# Swapping side chains on a minibinder for a NUDIX domain protein

The target is a NUDIX domain protein from Rhodobacterales.

Target sequence: MNNSEDKAHRQQQAAALCLKHRKGKLSVLMITSRKTKRWILPKGWLEEDKTEAEVALMEAWEEAGVIADPTSPALIGSYHYVKRLRGAQEVPLEVNVYRIAPCTLAKRYPEKKQRQRKWVSLKKAAKMVDEQSLKRLLLAQIESDEGNAGN

Starting binder sequence: MRRIWERLRRRLLRELFFEARMFLFRNGYSIERIVEVAEVLQEEIERDPDKVIEVYLELRRRQ

All structures and effects on binding described here are a model's predictions, plausible estimates that have not been measured.

## R14->K

What happens when the binder's R14, in helix 1, becomes lysine, which is shorter but still positive?

Result: The candidate scores about level with the starting design, which remains the current lead. Arginine forms salt bridges with the target's E47, E59 and E62 and rests against M58 and E62. Lysine keeps all of this except the bridge to E47. Elsewhere, binder R11 pairs with target D49 and binder R21 meets target W61. Either positive side chain seems to serve this acidic patch.

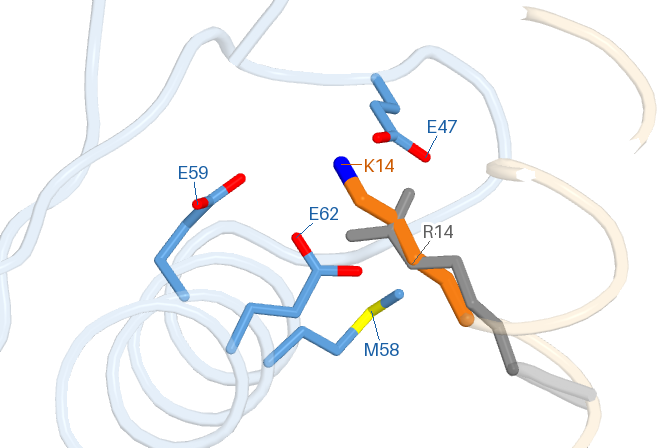
R14->K beside target E47, M58, E59 and E62, with the old side chain in gray, the new one in orange and the target's residues in blue. These views use one predicted model apiece and draw its polar contacts as dashes; the text counts only contacts that most of the models share.

## I31->L

Does it matter if the binder's I31, in helix 2, is exchanged for its isomer leucine?

Result: Predicted binding is essentially unchanged, and the swap is set aside. Isoleucine lies against the target's I67 and T104. Leucine keeps I67, leaves T104 and reaches A68, P102 and C103, while binder I34 also meets target I67. One set of nonpolar contacts appears to be worth about as much as the other.

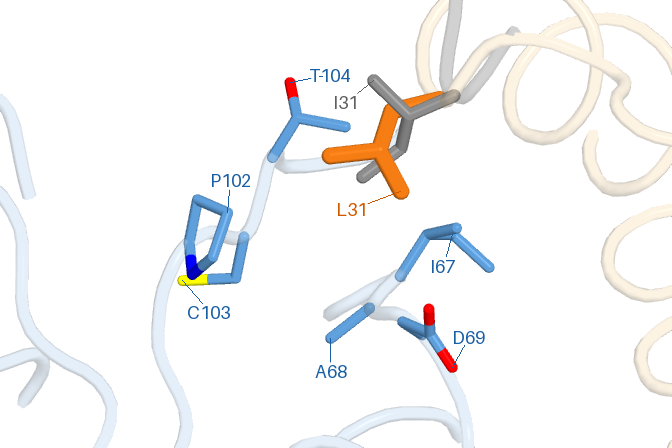
I31->L among target I67, A68, P102, C103 and T104.

## R11->M

How does the binder fare with uncharged methionine in place of R11 in helix 1?

Result: It scores much the same, so the current lead stays. The arginine only grazes the target's D49, and methionine finds no lasting partner. Binder E15 now sits near D49, a meeting of like charges with no evident cost. Position 11 seems peripheral.

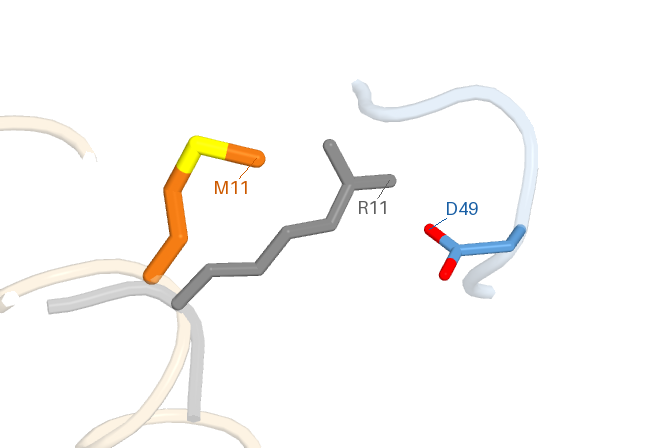
R11->M near target D49.

## I31->R

What if the binder's nonpolar I31 becomes a long, positively charged arginine?

Result: This candidate is predicted to bind more tightly and becomes the current lead. Where isoleucine touched the target's I67 and T104, arginine lies along P102 and C103 and hydrogen-bonds to T104. Binder I34 comes into contact with target I67, as it did in the leucine candidate, so that contact alone is unlikely to explain the gain. This stretch of target loop may prefer a polar neighbor to a purely nonpolar one.

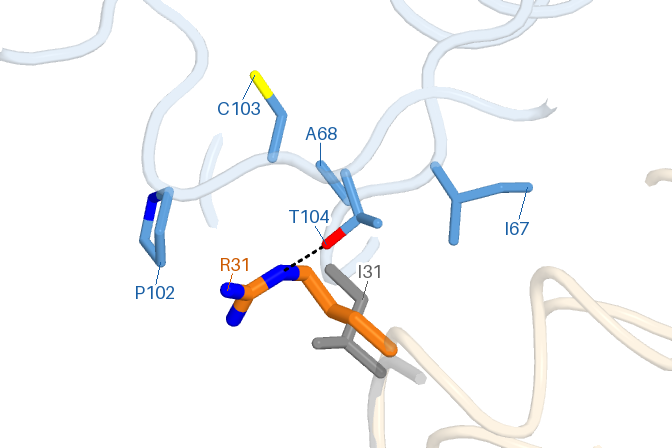
I31->R with target I67, A68, P102, C103 and T104.

## Q42->F

What does an aromatic ring do in place of the binder's polar Q42 in helix 2?

Result: The candidate scores below the current lead and is dropped. Phenylalanine touches the same target residues as glutamine: R108, Y109 and P110. Around it, binder E43 gains a salt bridge to target R108, but binder E46 no longer rests against that arginine. In helix 1, E15 loses a bridge to target K50, and F18 loses target M58. The bulkier side chain may disturb how the binder sits.

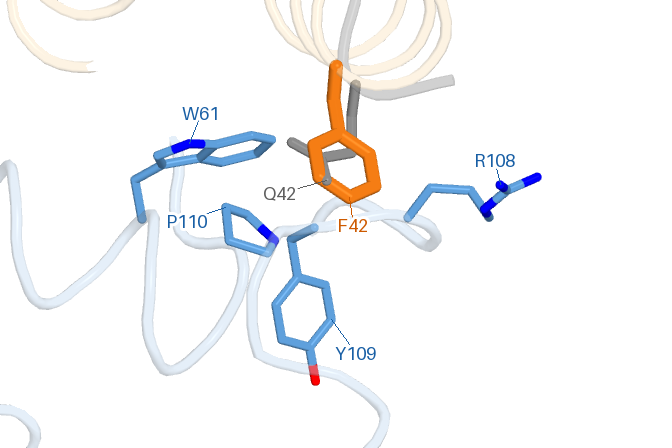
Q42->F with target W61, R108, Y109 and P110.

## E32->K

Does reversing the charge of the binder's E32, in helix 2, change anything?

Result: There is no clear change in predicted binding, and E32 is kept. Glutamate only brushes the target's T104, and lysine makes no consistent contact. With so little to touch, either charge is apparently acceptable.

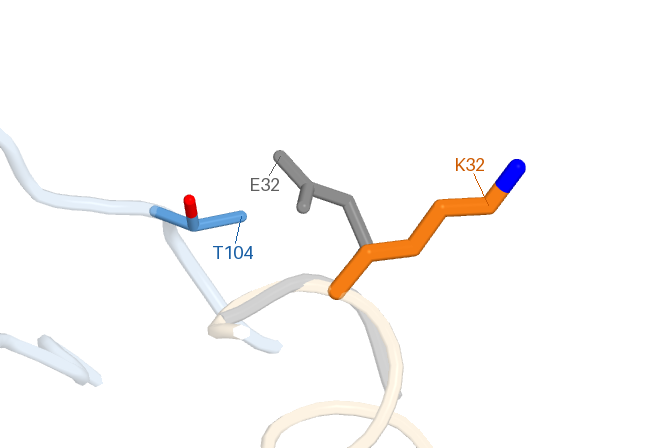
E32->K near target T104.

## E43->Y

What follows from trading the binder's acidic E43, in helix 2, for tyrosine?

Result: The candidate scores on a par with the current lead, which is retained. Both side chains lie against the target's R108. An aromatic ring can be a good neighbor for arginine, as can a carboxylate, which may be why neither has the advantage.

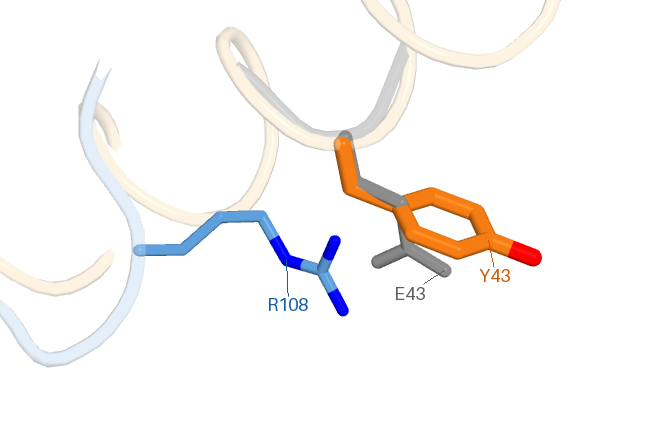
E43->Y beside target R108.

## R14->L

How does the binder respond when its R14 becomes nonpolar leucine?

Result: It is predicted to bind more weakly, so arginine stays. The salt bridges to the target's E47, E59 and E62 vanish, as does the contact with M58, leaving leucine touching only E62. Binder E15 also loses its bridge to target K50. Since lysine was tolerated here, the acidic patch probably needs a positive charge on a long side chain.

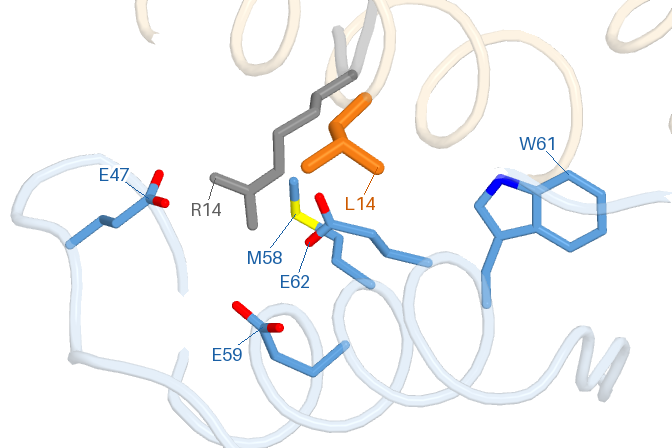
R14->L with target E47, M58, E59 and E62.

## Q42->R

What if the binder's Q42 remains polar but grows longer and positive, as arginine?

Result: Binding is predicted to be worse, and the swap is discarded. Arginine keeps glutamine's target neighbors, R108, Y109 and P110, but brings a positive charge near R108. Binder R21 shifts from target L57 to W61 and I67, and binder R31 settles against target T104. As with phenylalanine, binder E46 stops resting against target R108. Both replacements are larger than glutamine, so crowding is a plausible shared cause.

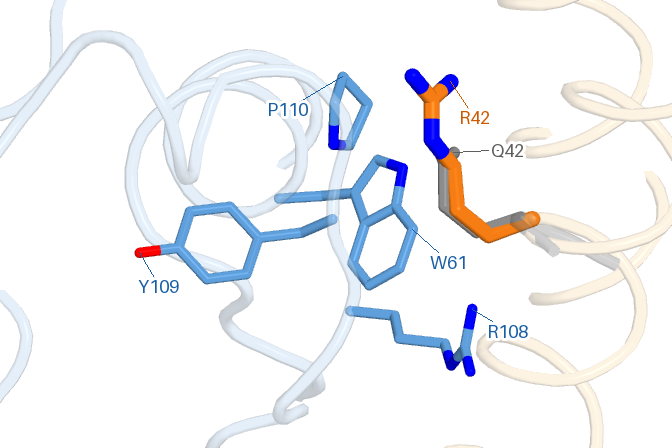
Q42->R with target W61, R108, Y109 and P110.

## V35->L

What comes of enlarging the binder's V35, in helix 2, to leucine?

Result: The current lead holds, because this candidate scores below it. Valine fits against the target's I67, T104 and A106, and leucine keeps these and adds L105. However, binder R31 loses its hydrogen bond to target T104 and merely leans on it. The larger side chain may nudge the helix out of place against this loop. Touching more of the target does not guarantee a better fit.

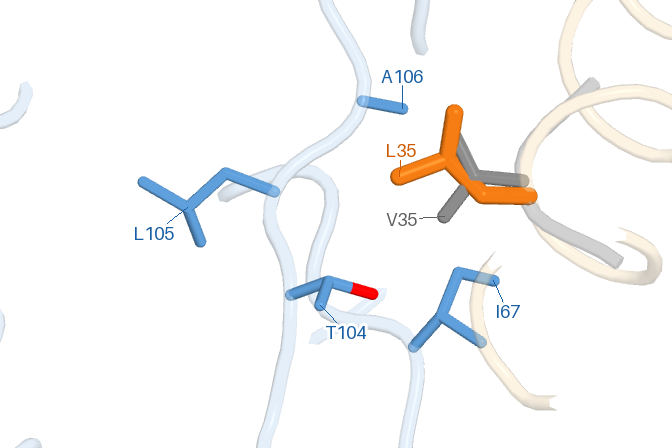
V35->L among target I67, T104, L105 and A106.

## F25->L

What is the effect of replacing the binder's aromatic F25, in helix 1, with the smaller but still hydrophobic leucine?

Result: The candidate is predicted to bind far more weakly and is dropped. Phenylalanine spreads across the target loop of I67, A68, D69 and P70, whereas leucine reaches only P70. Binder F17 picks up target I67, and binder R21 loses target L57. Hydrophobicity alone seems insufficient here, and the broad, flat ring is probably what covers the loop.

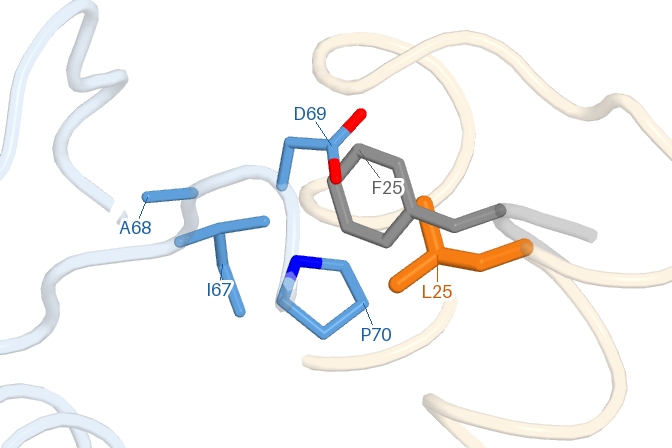
F25->L against target I67, A68, D69 and P70.

## E39->K

What happens when the binder's E39, in helix 2, switches from a negative charge to a positive one?

Result: This candidate scores far below the current lead, and E39 stays. Glutamate lies against the target's A106 and R108 and hydrogen-bonds to the backbone of K107. Lysine holds none of these contacts. Among other shifts, binder E43 gains a bridge to target R108 while binder E46 stops resting against it. Lysine cannot accept a hydrogen bond as a carboxylate does, and this positive loop probably repels it. The reversal that was harmless at binder position 32 is costly at a closely engaged position.

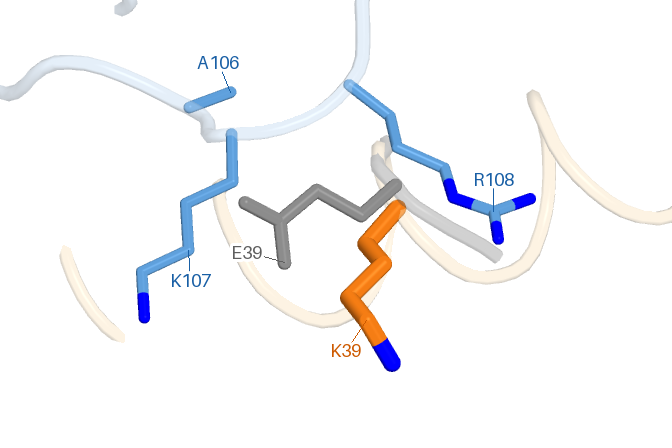
E39->K with target A106, K107 and R108.

## R21->V

How does a short valine compare with the binder's long R21 in helix 1?

Result: The two score about alike, so the current lead is unchanged. Arginine touches the target's L57, while valine only skims I67. Binder F17 and A38 both gain contact with target I67, and binder E15 loses its bridge to target K50. These changes may offset one another, and R21's shifting partners in earlier candidates also suggest a loosely held side chain.

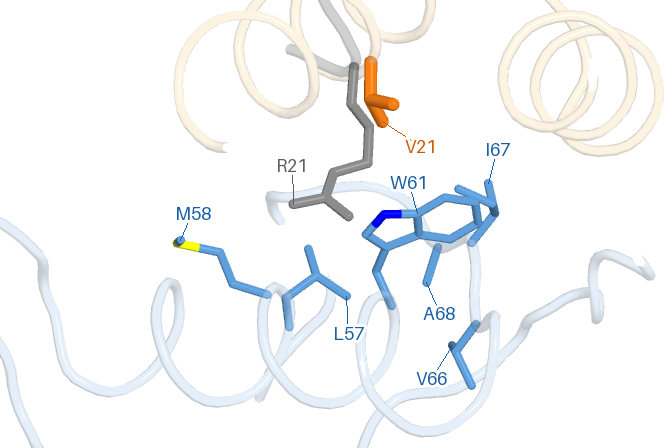
R21->V with target L57, M58, W61 and I67.

## I34->V

Does trimming a methyl group from the binder's I34, in helix 2, make a difference?

Result: Predicted binding stays about where it was, and isoleucine is kept. Both side chains touch the target's I67, so the extra methyl group appears to contribute little.

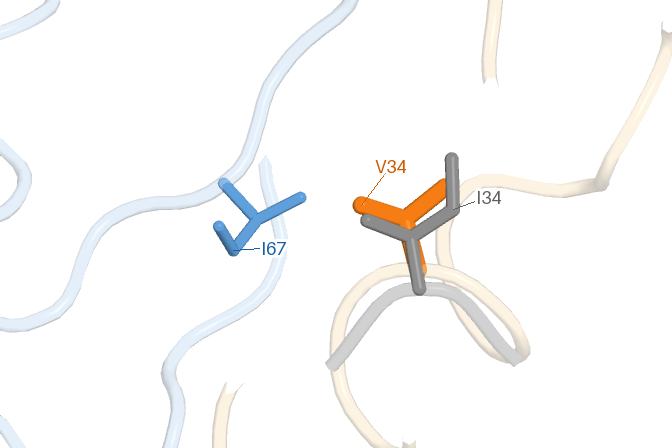
I34->V beside target I67.

## A38->M

What if the binder's small A38, in helix 2, becomes a long, flexible methionine?

Result: The candidate scores above the current lead and takes its place, carrying I31->R forward too. Alanine touches only the target's W61, whereas methionine spans W61 and I67. Binder F17 gains target P110, and binder R21 moves from target L57 to M58 and I67. Methionine probably fills hydrophobic space that alanine left empty, bending to fit between the tryptophan and the isoleucine.

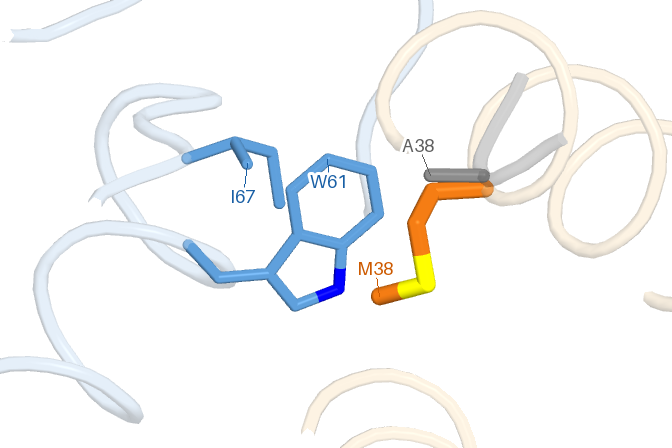
A38->M with target W61 and I67.

## R31->S

With M38 in place, what happens when the binder's R31 shrinks to a small, polar serine?

Result: Binding is predicted to be about the same, and R31 is retained. In the current lead, arginine lies against the target's I67, A68 and P102 and hydrogen-bonds to T104. Serine makes only glancing contact with I67 and T104, and binder E32 loses its own hydrogen bond to T104. The contacts do not explain why this costs so little. Polarity may matter more than length here, or M38 may have made the position less important.

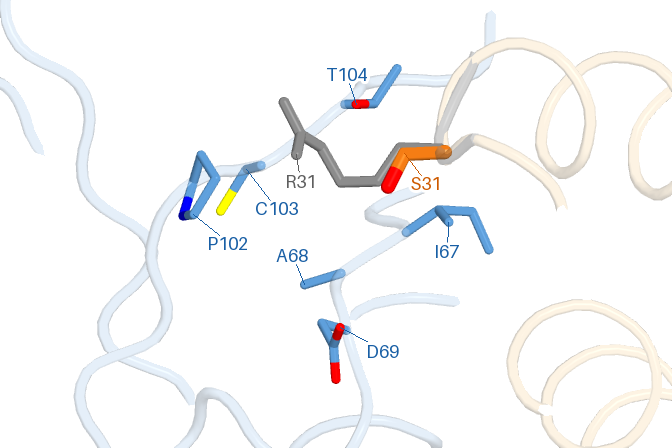
R31->S with target I67, A68, P102 and T104.

## F18->H

How does histidine, with its smaller and more polar ring, perform in place of the binder's F18 in helix 1?

Result: The candidate is roughly even with the current lead, and F18 stays. Both rings lie against the target's K50, E54 and M58. This partly charged surface seems to accept either.

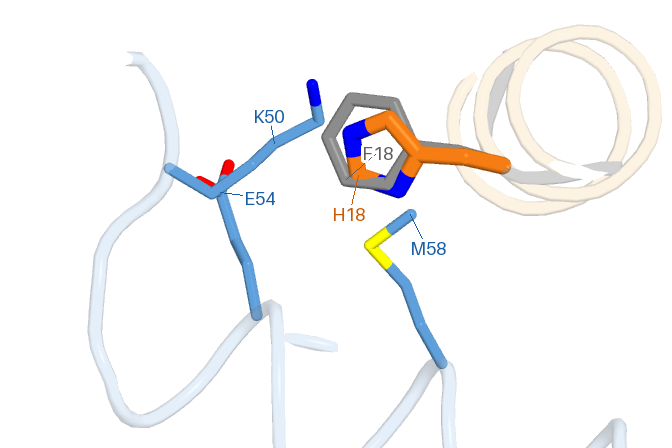
F18->H with target K50, E54 and M58.

## The final design

The best design carries I31->R + A38->M. It is predicted to bind far better than the starting design, and its interface is modelled with confidence.

Final binder sequence: MRRIWERLRRRLLRELFFEARMFLFRNGYSRERIVEVMEVLQEEIERDPDKVIEVYLELRRRQ

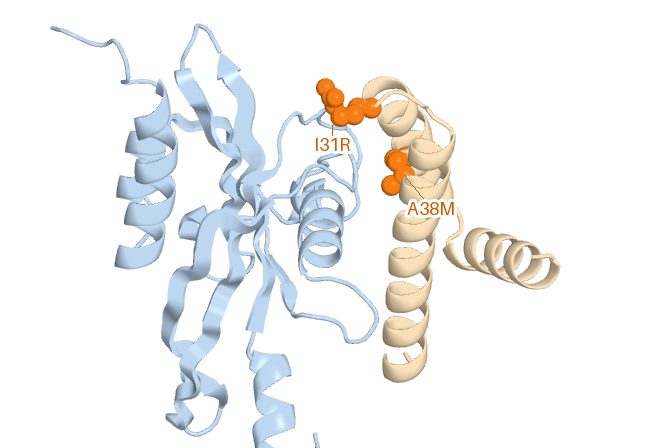
The whole final complex, with the target in pale blue, the binder in pale orange and the side chains that differ from the start as orange spheres.

## What this target wants from a binder

The predictions favor a hydrophobic center with matching charges on either side. In the center, they favor a broad aromatic ring at binder position 25, over the target loop from I67 to P70. They also favor a long nonpolar side chain such as methionine at 38, against target W61 and I67, and a compact valine at 35.

On one side, binder position 14 does best with arginine or lysine facing the target's acidic patch around E59 and E62. On the other, glutamate at binder position 39 suits the positive K107 and R108 loop, and glutamine is preferred at 42. At binder position 31, arginine scores above isoleucine, though serine does about as well once M38 is present. Binder positions 11, 18, 21, 32, 34 and 43 tolerate the swaps tried.

The predictions argue most strongly against replacing the binder's F25 with a smaller aliphatic side chain or reversing the charge of E39. They also disfavor removing the positive charge at 14 and adding bulk at 35 or 42.